The site on this YjbQ family protein from Methanosarcina sp. mixes acidic side chains with aromatic and aliphatic ones across helices, strands and loops. A binder must cover nonpolar surface while accommodating the charges beside it.

Target sequence: MPVETREISVTAKEDCGIVNITEMVSEEVENSKIRSGTVTVFCIGSTGAITTMEFELNLSKDVEETLNELIPLNKDYHHHKTWGDFNGGSHLRSLIVGPSLTVPFVEKKLTLGTWQQIVYINFDRIKKVRKIVLQIIGEF

Starting 92-residue minibinder: NEKEEKDNARLLLSLEKTVKKYVERLKSGGGEGYEATLESIEWIVEEHSELVEENKDNELVRKRGERFLAFLKKNKEYVSEESIEELKKLLQ

Structure prediction before any mutation:
């Protein structure tokens, strides 16, 4: 089965920067030789996440507020004793949301809902350029 | 580098398409959530302007910004004058 691997770069604000990457993913699928299959979107690094959401202001506020309540970044986590970088909450957020998702596509069209956008979220304590792998698998 | 410049311009496309979807929803009557949809349009336009400002030496970003500005001017009933003027100033 054919496989094409692509890479994109995304910069996002620290702590809870949400970036809509839907069209970047869509364009890489459209530029591939594969007509129908799946694309895996994978964030390289354990302080970022990939998911879908409605890209809507009130939901973005709810995301940040909910994460601040459940996994506050300013808490002194055990992980900080390992490297001293004070990003324990960033790692916990990443591993709970997840670093990847797989989206089916048919005839080069992602099977997303109308109000469903692919987002990258930066949980790191610094603004960061993140590499995201797109692996496209399917049929010509 | 050229790949990063291209990727930054592509981020604008995601924002632009999302605004266009919201504008189409409002033109279709909007229904519940009309005001919240307007707020989301403003938020996304602000995010777009921030990317343009951060990438003002990037010709691809500037070209996309000019096309988006033309779209906003044709759809003034859904976007504040302040947001349109801000993007216009950034592209000058």

All structures here are computed, and every effect on binding comes from a calculation rather than an experiment. Each mutant is made from and compared with the template, the best design up to that point. Residues belong to the binder unless assigned to the target.

## Mutant 1

Problem: Glu4 grazes the target's Val129, while Lys17 and Glu47 form salt bridges with its Glu23 and Lys13, respectively. What follows from Glu4 to Lys, Lys17 to His and Glu47 to Trp?

Solution: The mutant ranks far lower, and the model cannot place it reliably. Losing the charge pairs may contribute, but no substitution can be singled out.

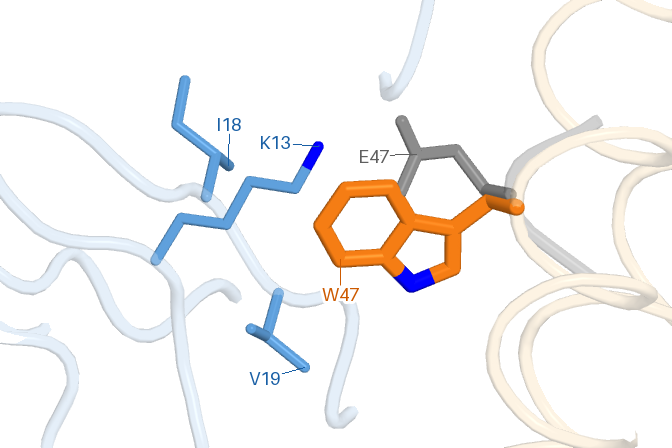
Glu47 to Trp near the target's Lys13, Ile18 and Val19, with the old side chain gray, the new one orange and target residues blue. Throughout, dashed lines are the polar contacts of just the one model drawn; a bond that most other predictions lack is treated as absent in the text.

## Mutant 2

Problem: Glu4, in the first helix, only brushes the target's Val129. What does Glu4 to Gly do?

Solution: Predicted binding is essentially unchanged, so the template stays. Glycine makes no lasting contact, suggesting that the glutamate contributes little.

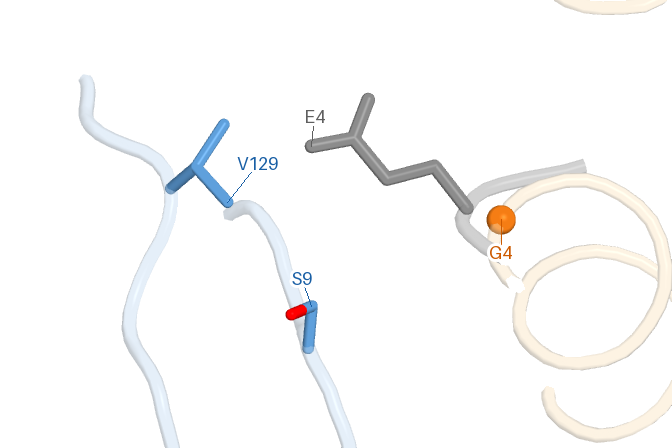
Glu4 to Gly, with the target's Ser9 and Val129.

## Mutant 3

Problem: Lys3 hydrogen-bonds to the target's Glu7 backbone, Leu13 lies against its Glu23, and Leu15 against its Phe55. How do Lys3 to Arg, Leu13 to His and Leu15 to Lys fare?

Solution: The mutant ranks level with the template and is set aside. Arg3 keeps the bond, while His13 and Lys15 lose contact. Other contacts shift, and new packing by Asp7 and Leu11 may compensate.

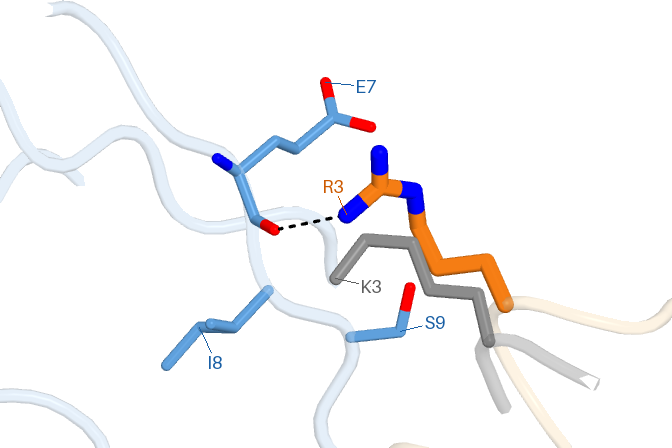
Lys3 to Arg, with the target's Glu7, Ile8 and Ser9.

## Mutant 4

Problem: Thr18, in the first helix, hydrogen-bonds to the target's Asn20 and touches its Phe55. What is the effect of Thr18 to Val?

Solution: The substitution is predicted to boost binding, and this mutant becomes the template. Val18 rests against the target's Gln117 instead. Valine has a methyl in place of threonine's hydroxyl, so it may be cheaper to bury, even at the cost of a hydrogen bond.

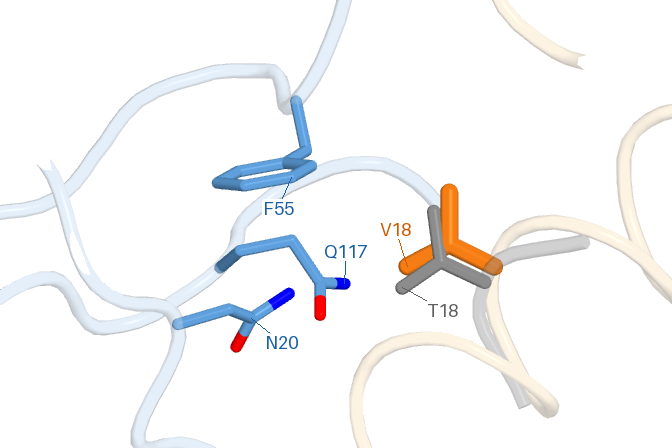
Thr18 to Val, with the target's Asn20, Phe55 and Gln117.

## Mutant 5

Problem: Lys3 bonds to the target's Glu7 backbone, Leu13 meets its Glu23, and Arg25 lies along its Trp115. What comes of Lys3 to Arg, Leu13 to Phe and Arg25 to Val?

Solution: This mutant underperforms in silico. All the new residues keep the old partners, so the contacts offer no clear explanation. Valine may cover the indole less well than a long, cationic arginine.

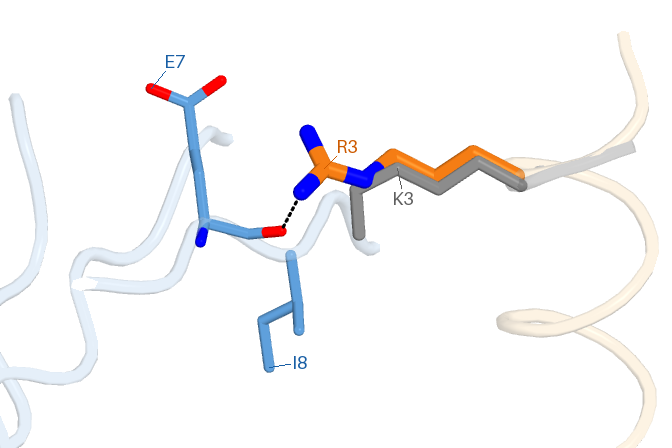
Lys3 to Arg, with the target's Glu7 and Ile8.

## Mutant 6

Problem: Asp7, Arg10 and Leu11 surround the target's Met24. Asp7 also touches its Ile8, and Arg10 pairs with its Glu27 and Glu28. What happens with Asp7 to Met, Arg10 to Glu and Leu11 to Val?

Solution: The set is predicted to destabilize the complex greatly. Met7 adds contact with the target's Ser9, and Val11 trades Met24 for Val19. Glu10 puts negative charge beside the target's Glu27, making repulsion a plausible cause.

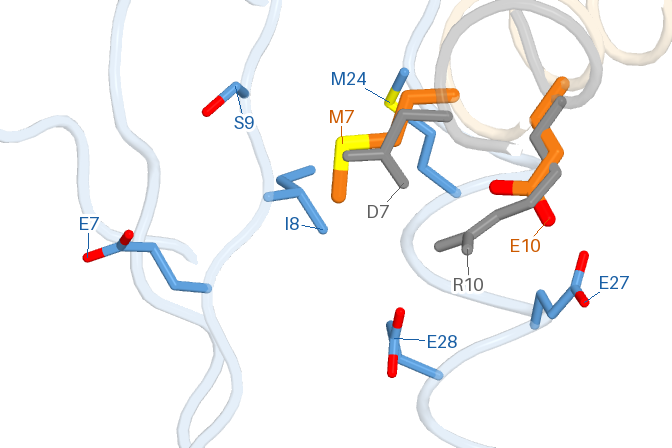
Arg10 to Glu and Asp7 to Met, with the target's Glu7, Ile8, Ser9, Met24, Glu27 and Glu28.

## Mutant 7

Problem: Val18 touches the target's Gln117, while Val45 and Gly65, in the second and third helices, make no contact. How do Val18 to Asp, Val45 to Ile and Gly65 to Ala compare?

Solution: By the model, the mutant is far less likely to bind. Asp18 recovers threonine's contacts with the target's Asn20 and Phe55, but burying a carboxylate probably costs more than they repay. Ile45 and Ala65 touch no target residue, though they could affect the fold.

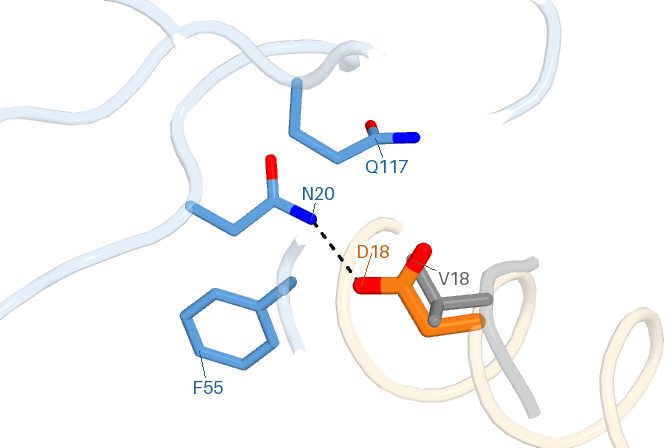
Val18 to Asp, with the target's Asn20, Phe55 and Gln117.

## Mutant 8

Problem: Ser14 sits against the target's Asn20 and Glu23, bonding to the latter's backbone, while Leu15 and Ile44 flank its Phe55. What results from Ser14 to Gly, Leu15 to Val and Ile44 to Ala?

Solution: The mutant ranks far lower, with no dependable binding geometry. Every substitution removes atoms, so together they may hollow out the interface. Glycine may also loosen the helix.

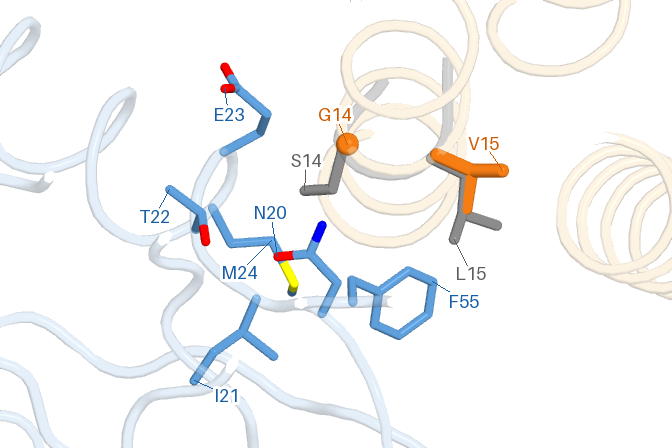
Ser14 to Gly and Leu15 to Val, with the target's Asn20, Ile21, Thr22, Glu23, Met24 and Phe55.

## Mutant 9

Problem: Ser14 lies by the target's Asn20 and bonds to its Glu23 backbone. What about Ser14 to Gln alone?

Solution: It is predicted to diminish binding sharply. Gln14 keeps that bond, adds others to the target's Asn20 and Gln117, and reaches its Thr22, but Val18 loses Gln117. The longer side chain probably crowds a tight spot.

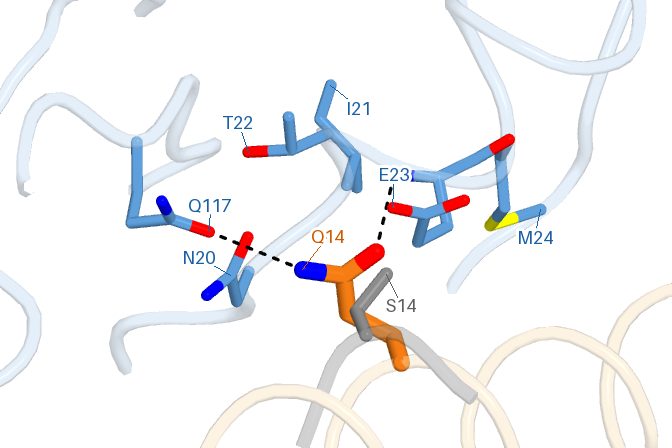
Ser14 to Gln, with the target's Asn20, Ile21, Thr22, Glu23, Met24 and Gln117.

## Mutant 10

Problem: Lys76 occupies a loop away from the target. Does Lys76 to Ser matter?

Solution: The ranking hardly moves, and the template stays. Ser76 is likewise out of reach, which probably explains the result.

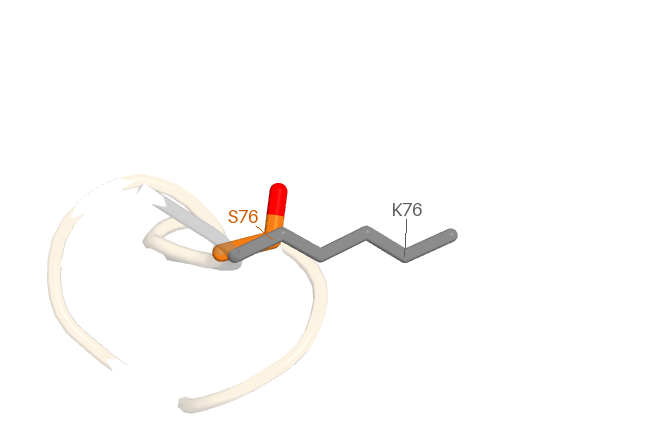
Lys76 to Ser, with no target residue close enough to draw.

## Mutant 11

Problem: Asp7 touches the target's Ile8 and Met24, and Arg10 meets its Met24 and pairs with its Glu27 and Glu28. Ser40, in the second helix, bonds to its Glu56 and Leu57 backbone. How do Asp7 to Asn, Arg10 to Leu and Ser40 to Thr perform?

Solution: Together they are predicted to stabilize the complex, giving a new template. Asn7 keeps Met24, Leu10 covers Met24 and Glu27, and Lys6 takes over the bridge to Glu27. Thr40 retains serine's bonds and adds packing against Glu56. Better nonpolar coverage and less negative charge may both help, though the shares are unknown.

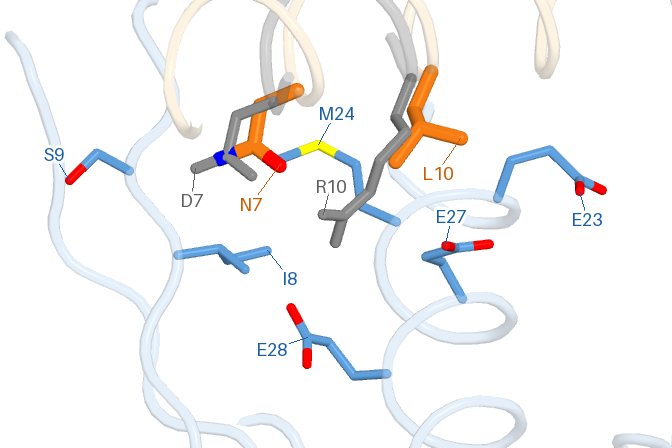
Arg10 to Leu and Asp7 to Asn, with the target's Ile8, Ser9, Glu23, Met24, Glu27 and Glu28.

## Mutant 12

Problem: Leu11 contacts the target's Met24, while Leu72 and Lys73, in the third helix, lie outside the interface. What do Leu11 to Glu, Leu72 to Ile and Lys73 to Arg do?

Solution: The mutant performs about equally in silico and is not kept. Only Glu11 touches the target, at Val19 and Met24, where its methylenes may stand in for leucine.

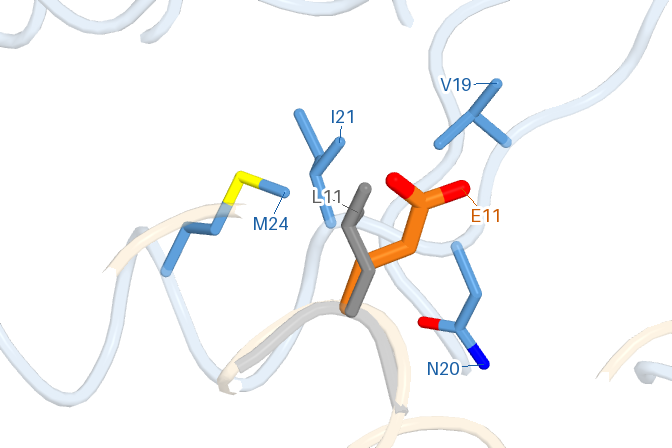
Leu11 to Glu, with the target's Val19, Asn20, Ile21 and Met24.

## Mutant 13

Problem: Lys6 pairs with the target's Glu27, and Leu10 covers its Met24 and Glu27. Tyr22 bonds to its Glu54 and Phe55 backbone and leans on its Trp115. What follows from Lys6 to Ala, Leu10 to Ile and Tyr22 to Arg?

Solution: Binding is predicted to diminish greatly. Ala6 loses the bridge, while Ile10 keeps leucine's partners and adds Glu23. Arg22 pairs with the target's Glu54 and touches its Glu56 and Trp115, but lacks the backbone bond. The new bridge seemingly cannot offset the losses.

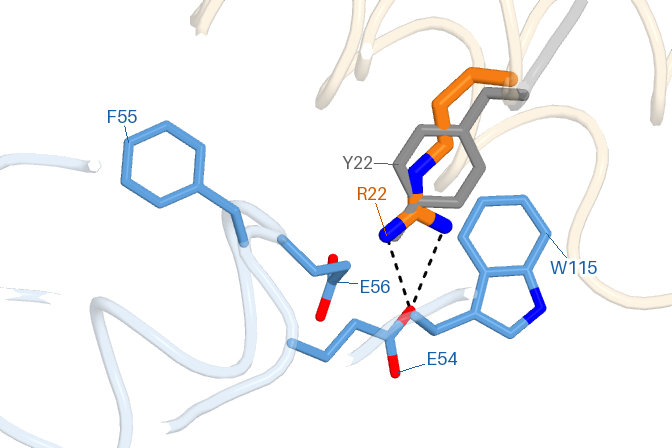
Tyr22 to Arg, with the target's Glu54, Phe55, Glu56 and Trp115.

## Mutant 14

Problem: Asn8, in the first helix, has no regular partner on the target. What does Asn8 to Arg change?

Solution: Predicted binding holds steady, and the template stays. Arg8 finds no partner either. Lys3 gains a salt bridge to the target's Glu28, apparently worth little by itself.

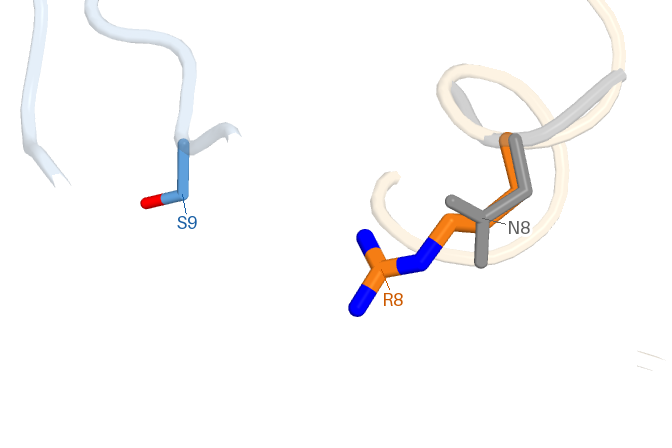
Asn8 to Arg, with the target's Ser9.

## Mutant 15

Problem: Arg67, in the third helix, does not engage the target. How does Arg67 to Lys fare?

Solution: It ranks alongside the template and is not adopted. Lys67 keeps the charge and stays clear of the target, so the interface probably feels little difference.

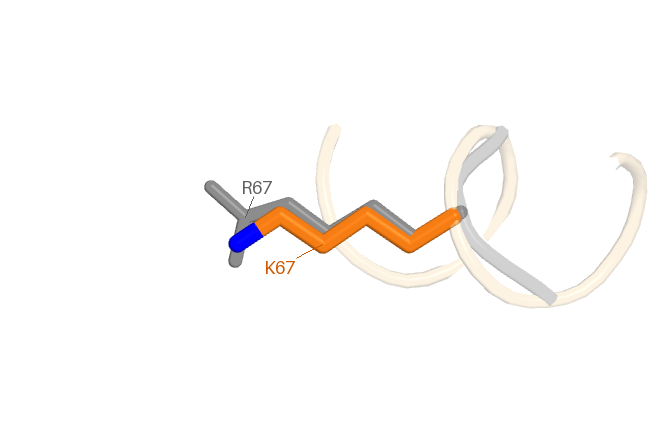
Arg67 to Lys, with no target residue nearby.

## Mutant 16

Problem: Ser28, in the first helix, makes no lasting target contact. What comes of Ser28 to Ala?

Solution: The model finds binding about as likely as before, and serine stays. Ala28 gains no partner, and the hydroxyl seems dispensable.

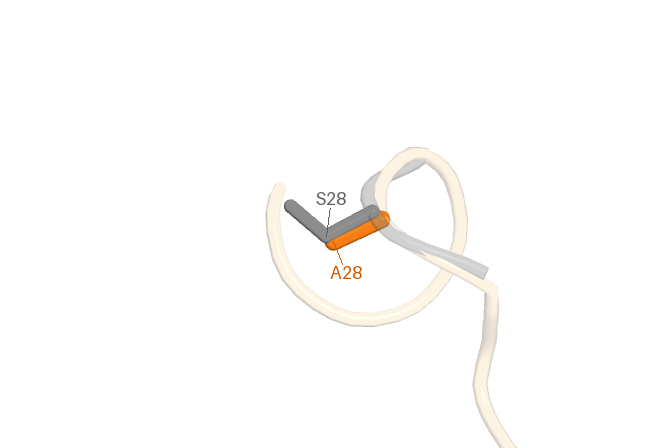
Ser28 to Ala, with no target residue in drawing range.

## Mutant 17

Problem: Leu15 touches the target's Phe55, while Lys17 and Glu50 pair with its Glu23 and Lys13, respectively. What happens with Leu15 to Met, Lys17 to His and Glu50 to Gln?

Solution: The mutant ranks lower. Met15 and Gln50 lose contact, and His17 holds Glu23 through a hydrogen bond and packing. The lost salt bridges are the likelier cause, since mutant 3 tolerates losing Leu15.

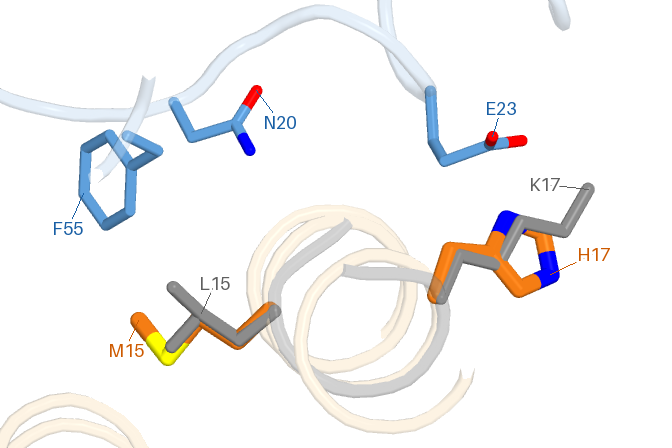
Lys17 to His and Leu15 to Met, with the target's Asn20, Glu23 and Phe55.

## Mutant 18

Problem: Leu11 touches the target's Met24, while Asn8 and Val23 make no contact. How do Asn8 to Arg, Leu11 to Glu and Val23 to Ile fare together?

Solution: The mutant outperforms the template in silico and replaces it. Arg8 bonds to the target's Ser9 backbone, Glu11 spans its Val19 and Met24, and Lys3 pairs with its Glu28. Arg8 and Glu11 each appear earlier without benefit, so they may cooperate, or Ile23, which has no target contact, may help the fold.

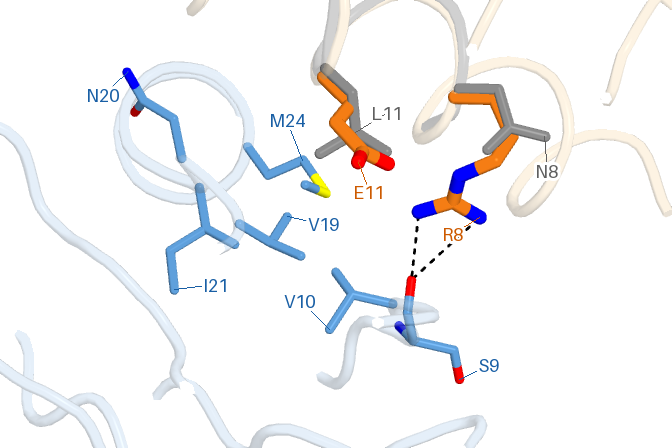
Leu11 to Glu and Asn8 to Arg, with the target's Ser9, Val10, Val19, Asn20, Ile21 and Met24.

## What the predictions favor

Mutant 18 is the best overall. It carries the substitutions of mutants 4 and 11 plus its own, and ranks far above the start with a confidently modelled interface.

Final sequence: NEKEEKNRALELLSLEKVVKKYIERLKSGGGEGYEATLETIEWIVEEHSELVEENKDNELVRKRGERFLAFLKKNKEYVSEESIEELKKLLQ

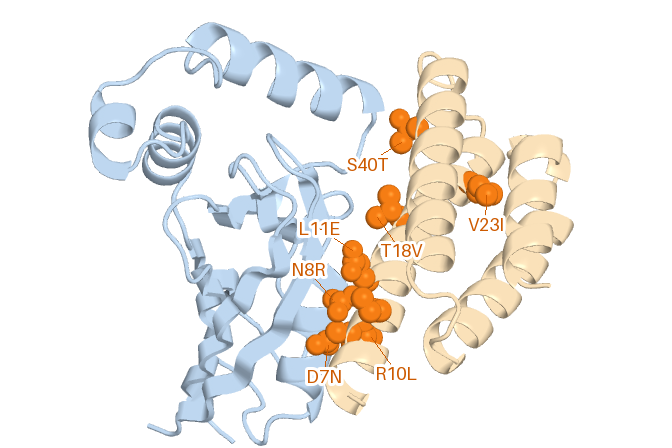
The final complex, with the target pale blue, the binder pale orange and side chains that differ from the start as orange spheres.

The first helix carries most of the interface. The predictions favor small, polar Ser14 by the target's Asn20 and Glu23, and nonpolar Val18 by its Gln117. Around its Met24, the best designs use neutral Asn7, aliphatic Leu10, and either leucine or glutamate at 11, with the glutamate accompanied by Arg8 and Ile23 in the final design. Lys6 and Lys17 complement the target's Glu27 and Glu23, as Glu50 does its Lys13.

The target's loops are met by aromatic Tyr22, long Arg25, hydroxyl-bearing Thr40 and hydrophobic Trp43 and Ile44, though none is tested singly and Trp43 is never varied.

The predictions disfavor lengthening residue 14 to glutamine, along with combinations that put acids at 10 or 18, replace Tyr22, shrink several interface residues or remove salt bridges without replacement. Extra hydrogen bonds alone are a poor guide to predicted binding.